Side-chain replacements in a minibinder for a Carboxydocella phosphoesterase

The target is a phosphoesterase from Carboxydocella: MKILVFSDTHGRWQLCREVLDREGRADAILHAGDHYDDAIALSQVIEVPVYGVKGNCDWAGPEEKKLVLADVPLLLLHGHRYGAKSGLSSLYYKGQEEGVRIVVFGHSHIPVQEDDGQVLLFNPGSLARPRTGSPYGSYGRLWLEQDGIRVEIVEWRP

The starting design is a 74-residue minibinder: QRLNGFTLESVAFWIEWNEAKETDPELAEMLYREAQMKGPEWMKKTGAESFSDFLDGLDDYVEENYPHFHHHHQ

Here is the predicted structure of the unmutated complex.
Amino acid sequence: MKILVFSDTHGRWQLCREVLDREGRADAILHAGDHYDDAIALSQVIEVPVYGVKGNCDWAGPEEKKLVLADVPLLLLHGHRYGAKSGLSSLYYKGQEEGVRIVVFGHSHIPVQEDDGQVLLFNPGSLARPRTGSPYGSYGRLWLEQDGIRVEIVEWRP
Amino acid sequence: QRLNGFTLESVAFWIEWNEAKETDPELAEMLYREAQMKGPEWMKKTGAESFSDFLDGLDDYVEENYPHFHHHHQ
């Protein structure tokens, strides 16, 4: 199962469609907020299921989503309520509390992949507004297979 | 070039809006819509290219300058 992961698109939802077109396919899309409306707008113009959450710059949308994708439990949230700009501890403990294998988050605009074998913490960075010092945004690729999980952070070069 | 252009009015909006999001969704929507009406002026003062960019910058500004009011896990 191939999943594309976006966050912090800040009104530029069309970038997500451009990424999908270059990727060729995905089985699902996760959007970690800022903005929930970007996930909704994308879902209206593509056939791929899109899951979105509310970020700190949103007034509407679900606060978090717990999903099971290819038998893998996953938590989708923005991370602003769990100190995503300051560290990973609160996100990790939230993932353990929820009994998930993967926590997908955003907010910091900085990519993260940290996996201790119990909880993978994954932030795709911002497609629209990176805070990495690079002019190029990023997104995530996530593969959920019977033999394991593979994750990549991809720099978007239009 | 503006180095900082966040007004006390925009900071007051951010604090009130984030509190309302947790306690009063109808008030949160109203505050957001009112802020959108002021958006062009606030964007001009800060140099933001969109209202979304303005909000992102305002969040950072409040965290740096008003950390007691910045939204954390409650």

The site on the target is made mostly of loops. It includes histidines H10, H35, H107 and H109, a stretch from G55 to W59, and the basic residues R12, R81, R129 and R131, with K85 on a helix. Every structure and outcome here is computed, and none is measured. Each mutant is compared with the parent, meaning the best design so far.

Q: E29D shortens a glutamate in binder helix 2. The starting design has no reliable placement on the target, so there are no contacts to go on. Do we lose predicted affinity?

A: Yes, predicted affinity falls. The mutant has no reliable placement either, so contacts cannot tell us why. The starting design remains the parent.

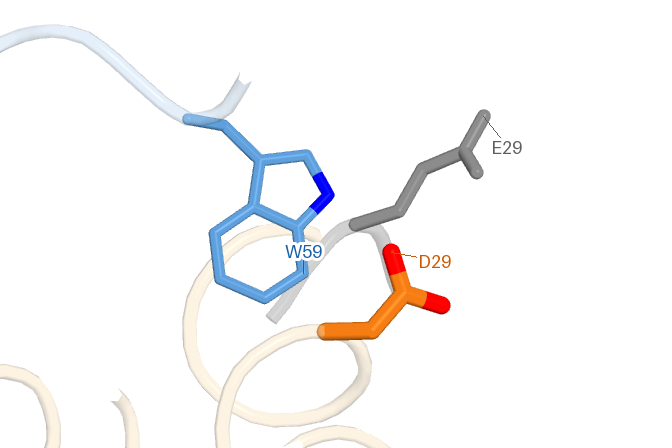
E29D near target W59, with the old side chain in gray, the new one in orange and the target in blue. Here and below, any dashes link polar atoms that lie close in one sampled model; the text follows the consensus of the predictions, so the two can differ.

Q: L8E/D56L changes binder helices 1 and 3, where neither old residue has dependable contacts. Is the prediction a stronger binder, a weaker binder or no change?

A: A much stronger predicted binder, and the new parent. The design now settles onto the site. Binder L56 rests against target H10, H109 and R129, while E8 makes no lasting contact. Leucine probably suits the histidine rings and the arginine's hydrocarbon stem, although the two replacements arrive together and neither can take sole credit.

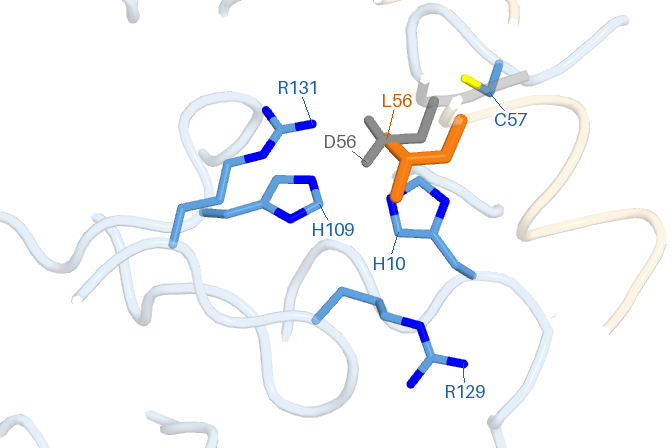
D56L beside target H10, H109 and R129.

Q: In K21R/A28V, the helix 1 lysine being replaced hydrogen bonds to the backbone of target N56 and D58 and lies against D58 and W59. The helix 2 alanine just grazes W59. Does the pair hurt predicted binding?

A: Yes, predicted binding suffers badly, and the mutant has no trustworthy fit. Both new side chains are bulkier and may crowd this target loop, but either could be responsible.

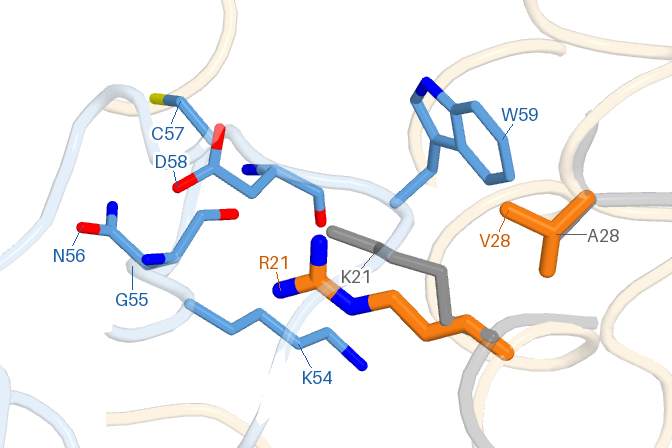
K21R/A28V laid onto the parent's pose, by target N56, D58 and W59.

Q: Is L56K, which replaces the binder leucine touching target H10, H109 and R129, predicted to strengthen or weaken binding?

A: It is predicted to weaken it greatly, leaving the binder's position uncertain. Lysine likely brings a charge to a spot that prefers a nonpolar group, and a positive one beside the target's arginines.

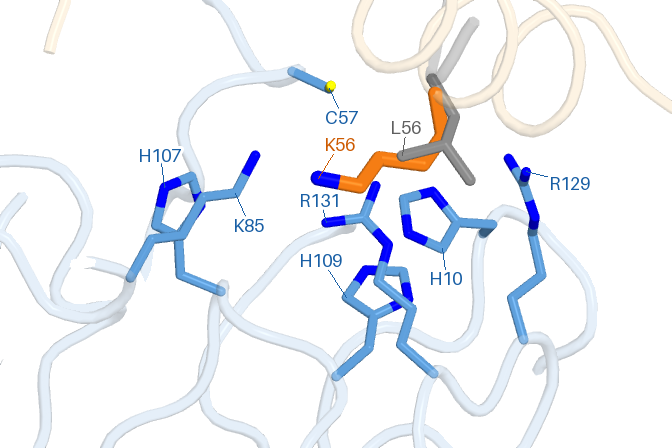
L56K among target H10, H109, R129 and R131.

Q: K21R/E63D replaces the binder lysine that grips the target's N56 and D58 backbone, and a helix 3 glutamate that forms a salt bridge with target K85. Is it a predicted upgrade?

A: No, it is a large downgrade. Binder R21 keeps the backbone hydrogen bonds and adds target G55, but loses the snug contact with D58 and W59 and approaches the positive K54 and R81. Binder D63 only brushes K85. Repulsion and the lost salt bridge may both contribute, outweighing new contacts from binder W14 and S52.

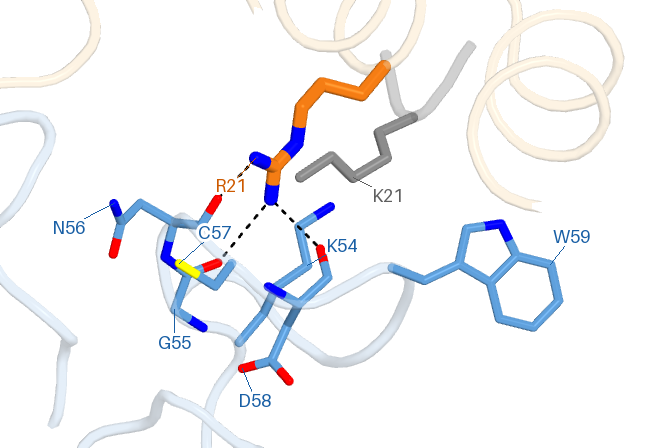
K21R beside target K54, G55, N56 and D58.

Q: Binder Y32, in helix 2, leans on target W59. If we make Y32R, is affinity expected to drop?

A: Yes, predicted affinity drops sharply, and no convincing complex forms. A flexible, charged arginine is probably a poor substitute for an aromatic ring against the tryptophan.

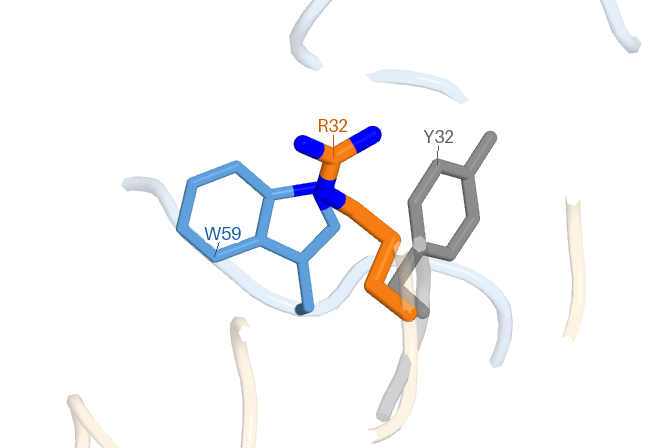
Y32R laid onto the parent's pose, next to target W59.

Q: E29K/L56K replaces binder E29, which now lies against target W59, and the leucine at target H10, H109 and R129. Which predicted bin does it go in: stronger, weaker or unchanged?

A: Much weaker, with no settled position on the target. L56K does this on its own, so we learn little about lysine at binder position 29.

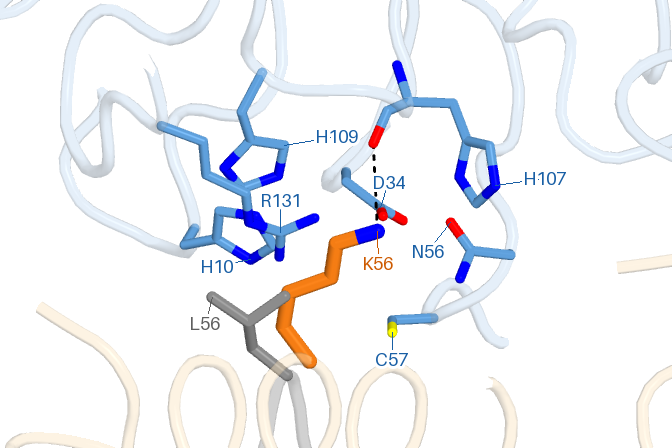
L56K near target H10, H107, H109 and R131.

Q: E29D returns, this time in a parent whose E29 touches target W59. Does it harm the computed binding?

A: Yes, severely, and the model can no longer place the binder with confidence. The charge is unchanged, which suggests that glutamate's extra methylene matters, perhaps for reaching the tryptophan or because glutamate suits a helix better.

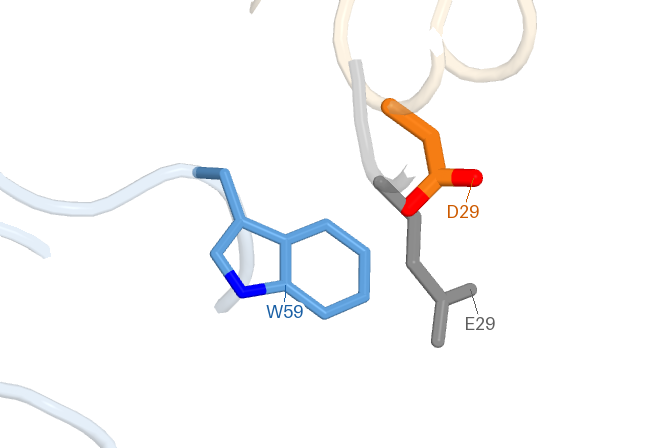
E29D alongside target W59.

Q: K21E/A28S replaces the binder lysine bonded to the target's N56 and D58 backbone and the alanine grazing target W59. Should we expect stronger or weaker binding?

A: Far weaker binding is predicted, without a dependable fit. Glutamate cannot donate hydrogen bonds as lysine does, which is a plausible cause, but the serine's share is unknown.

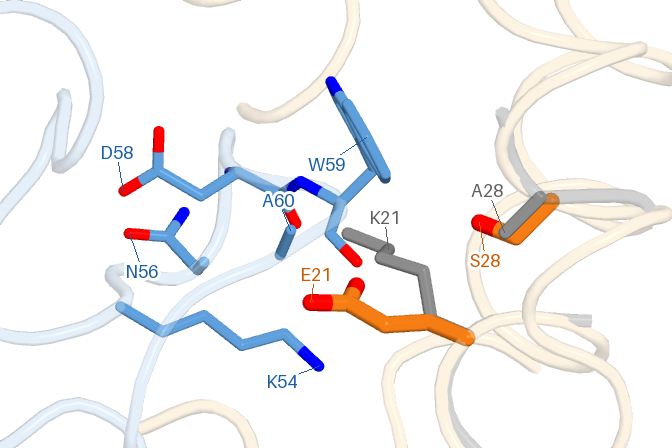
K21E/A28S laid onto the parent's pose, by target N56, D58 and W59.

Q: Binder S52, in helix 3, touches target H10 and hydrogen bonds to H35. Is S52D a predicted improvement on the parent?

A: No, it is a big step down, and the placement becomes unreliable. The space by these histidines may accept a small neutral hydroxyl much more readily than a carboxylate, which is costly to strip of water.

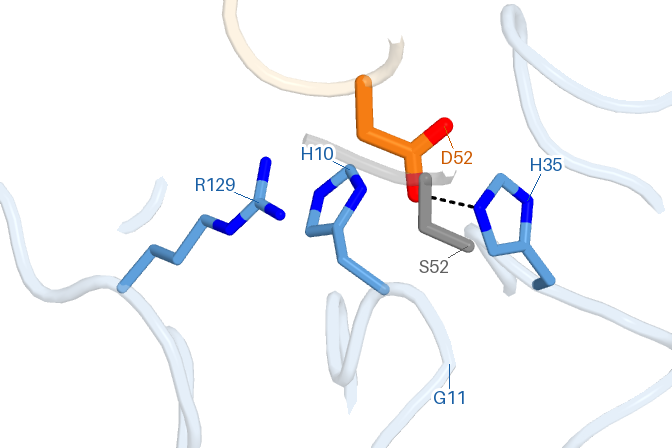
S52D beside target H10, G11 and H35.

Q: Binder D59, in helix 3, hydrogen bonds to target N56. Does D59N cost us predicted affinity?

A: Yes, predicted affinity falls. Asparagine keeps the hydrogen bond. Elsewhere, binder W14 and L55 pick up target C57 and S52 settles against H35, while K21 loses its close fit with target D58. These contacts do not clearly explain the decline.

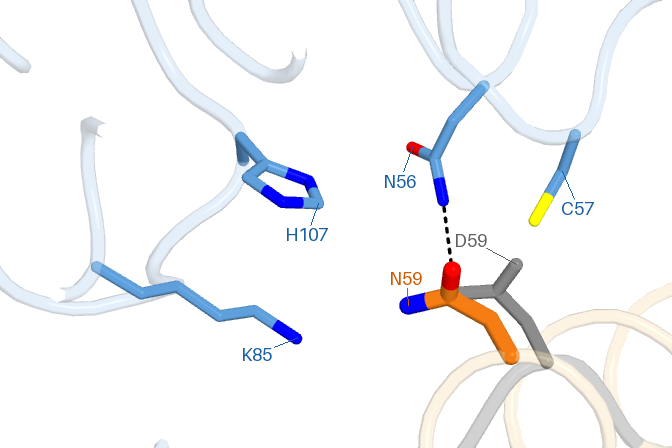
D59N near target N56, C57 and K85.

Q: L56E puts an acid in place of the binder leucine that contacts target H10, H109 and R129. Is the predicted binder stronger, weaker or the same?

A: Much weaker, with no credible docking. Despite the nearby arginines, a negative charge fares as poorly as a positive one. This supports the idea that the position needs a nonpolar side chain.

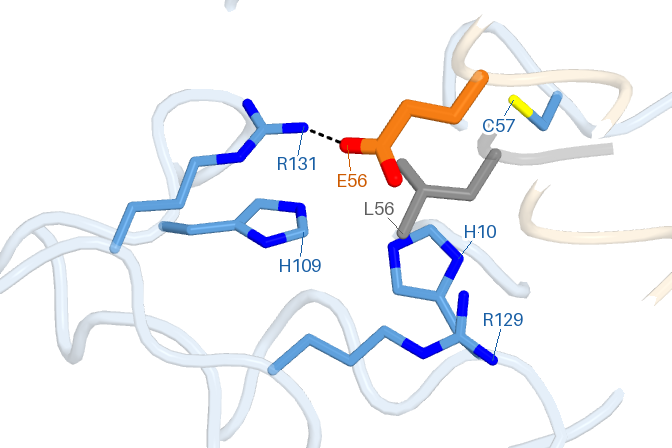
L56E among target H10, H109, R129 and R131.

Q: K21E alone changes the binder's link to target N56, D58 and W59. Does it hurt binding in the model?

A: Yes, predicted binding suffers greatly and the fit is no longer trustworthy, even without A28S. Glutamate probably both forfeits the backbone hydrogen bonds and repels target D58.

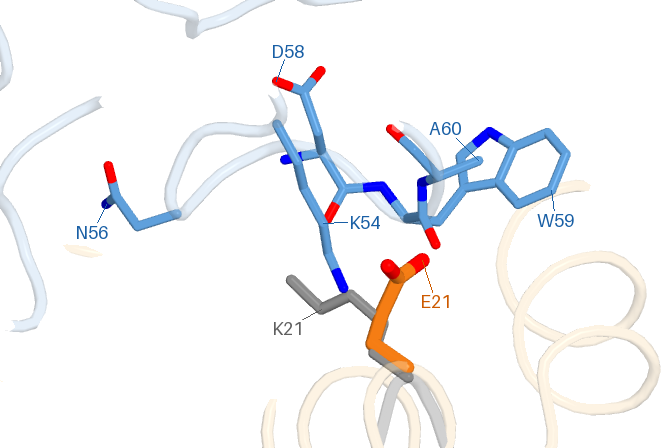
K21E laid onto the parent's pose, near target N56, D58 and W59.

Q: L56I/H73R replaces the binder leucine at target H10, H109 and R129, and a histidine in the binder's tail that skims target R81. Is it predicted to strengthen or weaken binding?

A: It is predicted to weaken it, though the complex holds together. Binder I56 keeps both histidines but loses R129, and binder R73 puts a positive charge near target R81. Either could be the cause, and a new salt bridge from binder D59 to target K85 does not make up the difference.

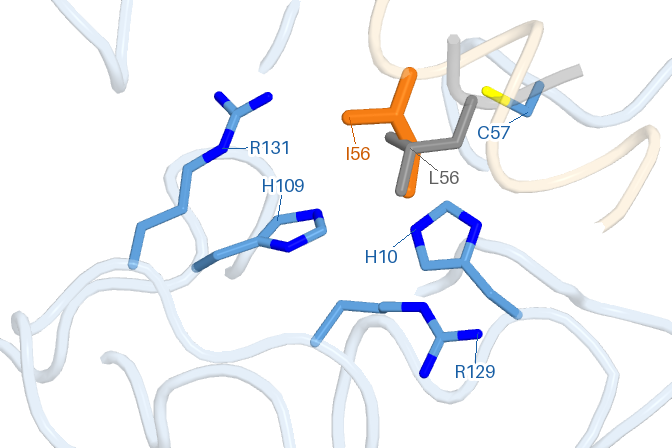
L56I beside target H10, H109 and R129.

Q: Binder N18, in helix 1, makes only glancing contact with target N56. Is N18Q an upgrade in predicted binding?

A: Yes, it is an upgrade and becomes the parent. Binder Q18 hydrogen bonds to the backbone of target N56, probably thanks to its longer reach. That bond may not be the whole reason, since other contacts shift: binder W14 meets target C57 and E22 meets R81, while K21 loosens against D58 and W59 and E49 loses a salt bridge to R129.

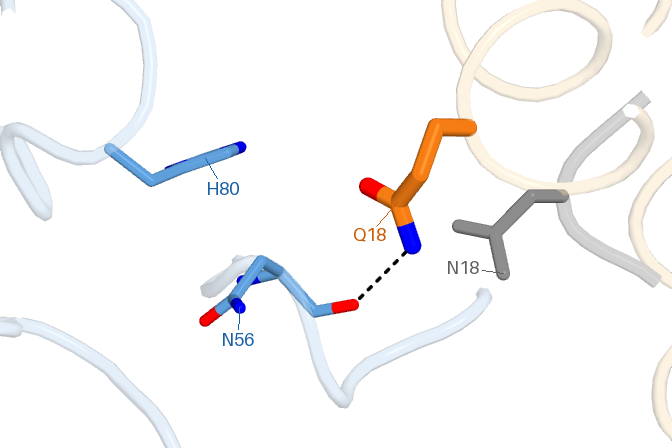
N18Q next to target N56 and H80.

Q: If we make A28P, changing the helix 2 alanine at the fringe of target W59, do we lose computed affinity?

A: No, predicted affinity rises, and this mutant is the new parent. Proline touches W59 just as lightly, so its own contacts explain little. Binder R33 now rests on that tryptophan, hinting that proline adjusts how the helix sits, although binder E22 and S52 give up some contact.

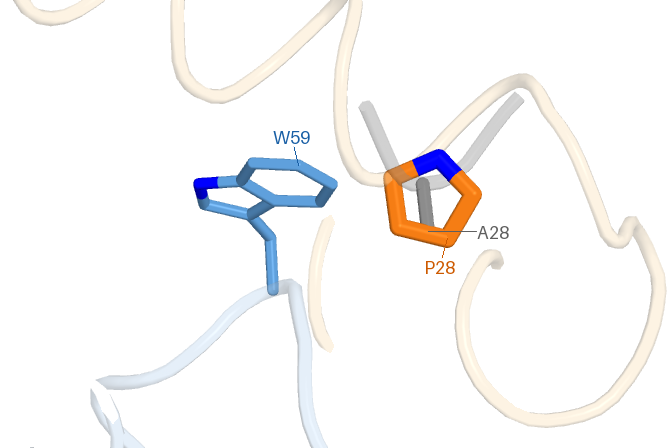
A28P beside target W59.

Q: R33Q/D60A replaces the binder arginine resting on target W59 and a helix 3 aspartate that forms salt bridges with target K85 and R131. Is the prediction stronger, weaker or unchanged?

A: Much weaker, and the binder's position is again in doubt. Alanine cannot form those salt bridges, and glutamine may cover the tryptophan less well. We cannot separate the two effects.

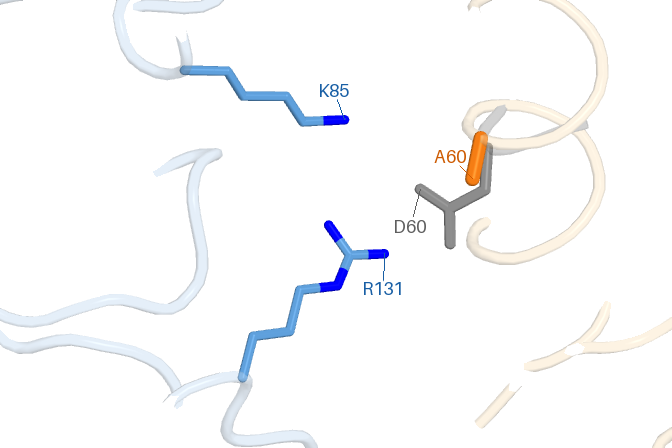
D60A laid onto the parent's pose, by target K85 and R131.

Q: W17L/S52Y replaces a helix 1 tryptophan lying across target C57, D58 and W59, and the binder serine at target H10 and H35. Does it hurt predicted binding?

A: Yes, heavily. Binder L17 keeps only a faint touch on W59. Y52 contacts target H10, G11 and H35 and hydrogen bonds to D37, but binder Q18, R33 and L55 all lose their hold on the target's N56 to W59 stretch. The missing tryptophan surface, the tyrosine's bulk or both may be to blame.

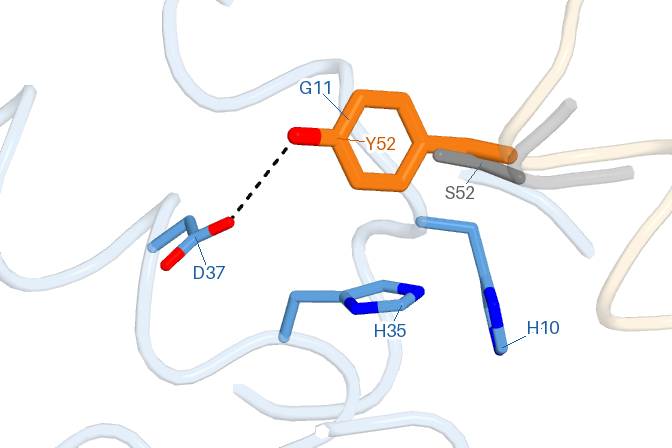
S52Y among target H10, G11, H35 and D37.

Q: Q18R/D59S replaces the binder glutamine bonded to target N56's backbone, and the aspartate that now engages both target N56 and K85. Is it predicted to strengthen or weaken binding?

A: Neither. Predicted binding stays about the same, and the parent is kept. Binder R18 finds no stable partner, and S59 keeps the hydrogen bond to N56 without the salt bridge. Binder L55 and H73 also lose contacts. The contacts do not explain why this costs so little, but the lost bonds appear dispensable in this combination.

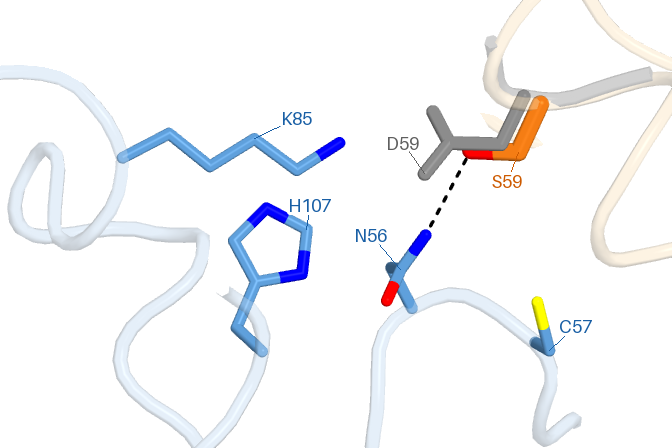
D59S near target N56, C57 and K85.

The best design carries L8E/D56L/N18Q/A28P, has a confidently modelled interface and is predicted to bind far better than the start: QRLNGFTEESVAFWIEWQEAKETDPELPEMLYREAQMKGPEWMKKTGAESFSDFLLGLDDYVEENYPHFHHHHQ

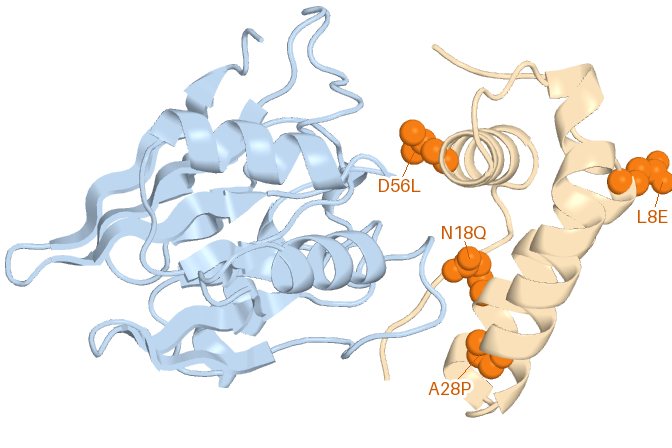
The final complex, with the target in pale blue, the binder in pale orange and side chains that differ from the start as orange spheres.

The predictions favor a binder that covers both the target's histidine patch and its N56 to W59 stretch. At the histidines, they favor leucine at binder position 56, against target H10, H109 and R129, and a small neutral serine at 52, by H10 and H35. Avoid lysine or glutamate at 56 and aspartate at 52.

Around target W59, they favor aromatic Y32 and the full-length glutamate at binder position 29, with W17 and R33 also supplying contact and proline preferred to alanine at 28. Binder K21 donates hydrogen bonds to the target's backbone and should not become glutamate, while arginine there fares poorly in both pairs tried. Glutamine is preferred to asparagine at 18, though its hydrogen bond seems optional.

Binder acids meet the target's basic residues: E22 at R81, E49 at R12 and R129, D53 at R129, D59 and E63 at K85, and D60 at K85 and R131. The predictions lean toward keeping D60 and E63 and keeping added positive charge away from target R81, but that evidence, like the evidence for W17 and R33, comes only from paired replacements.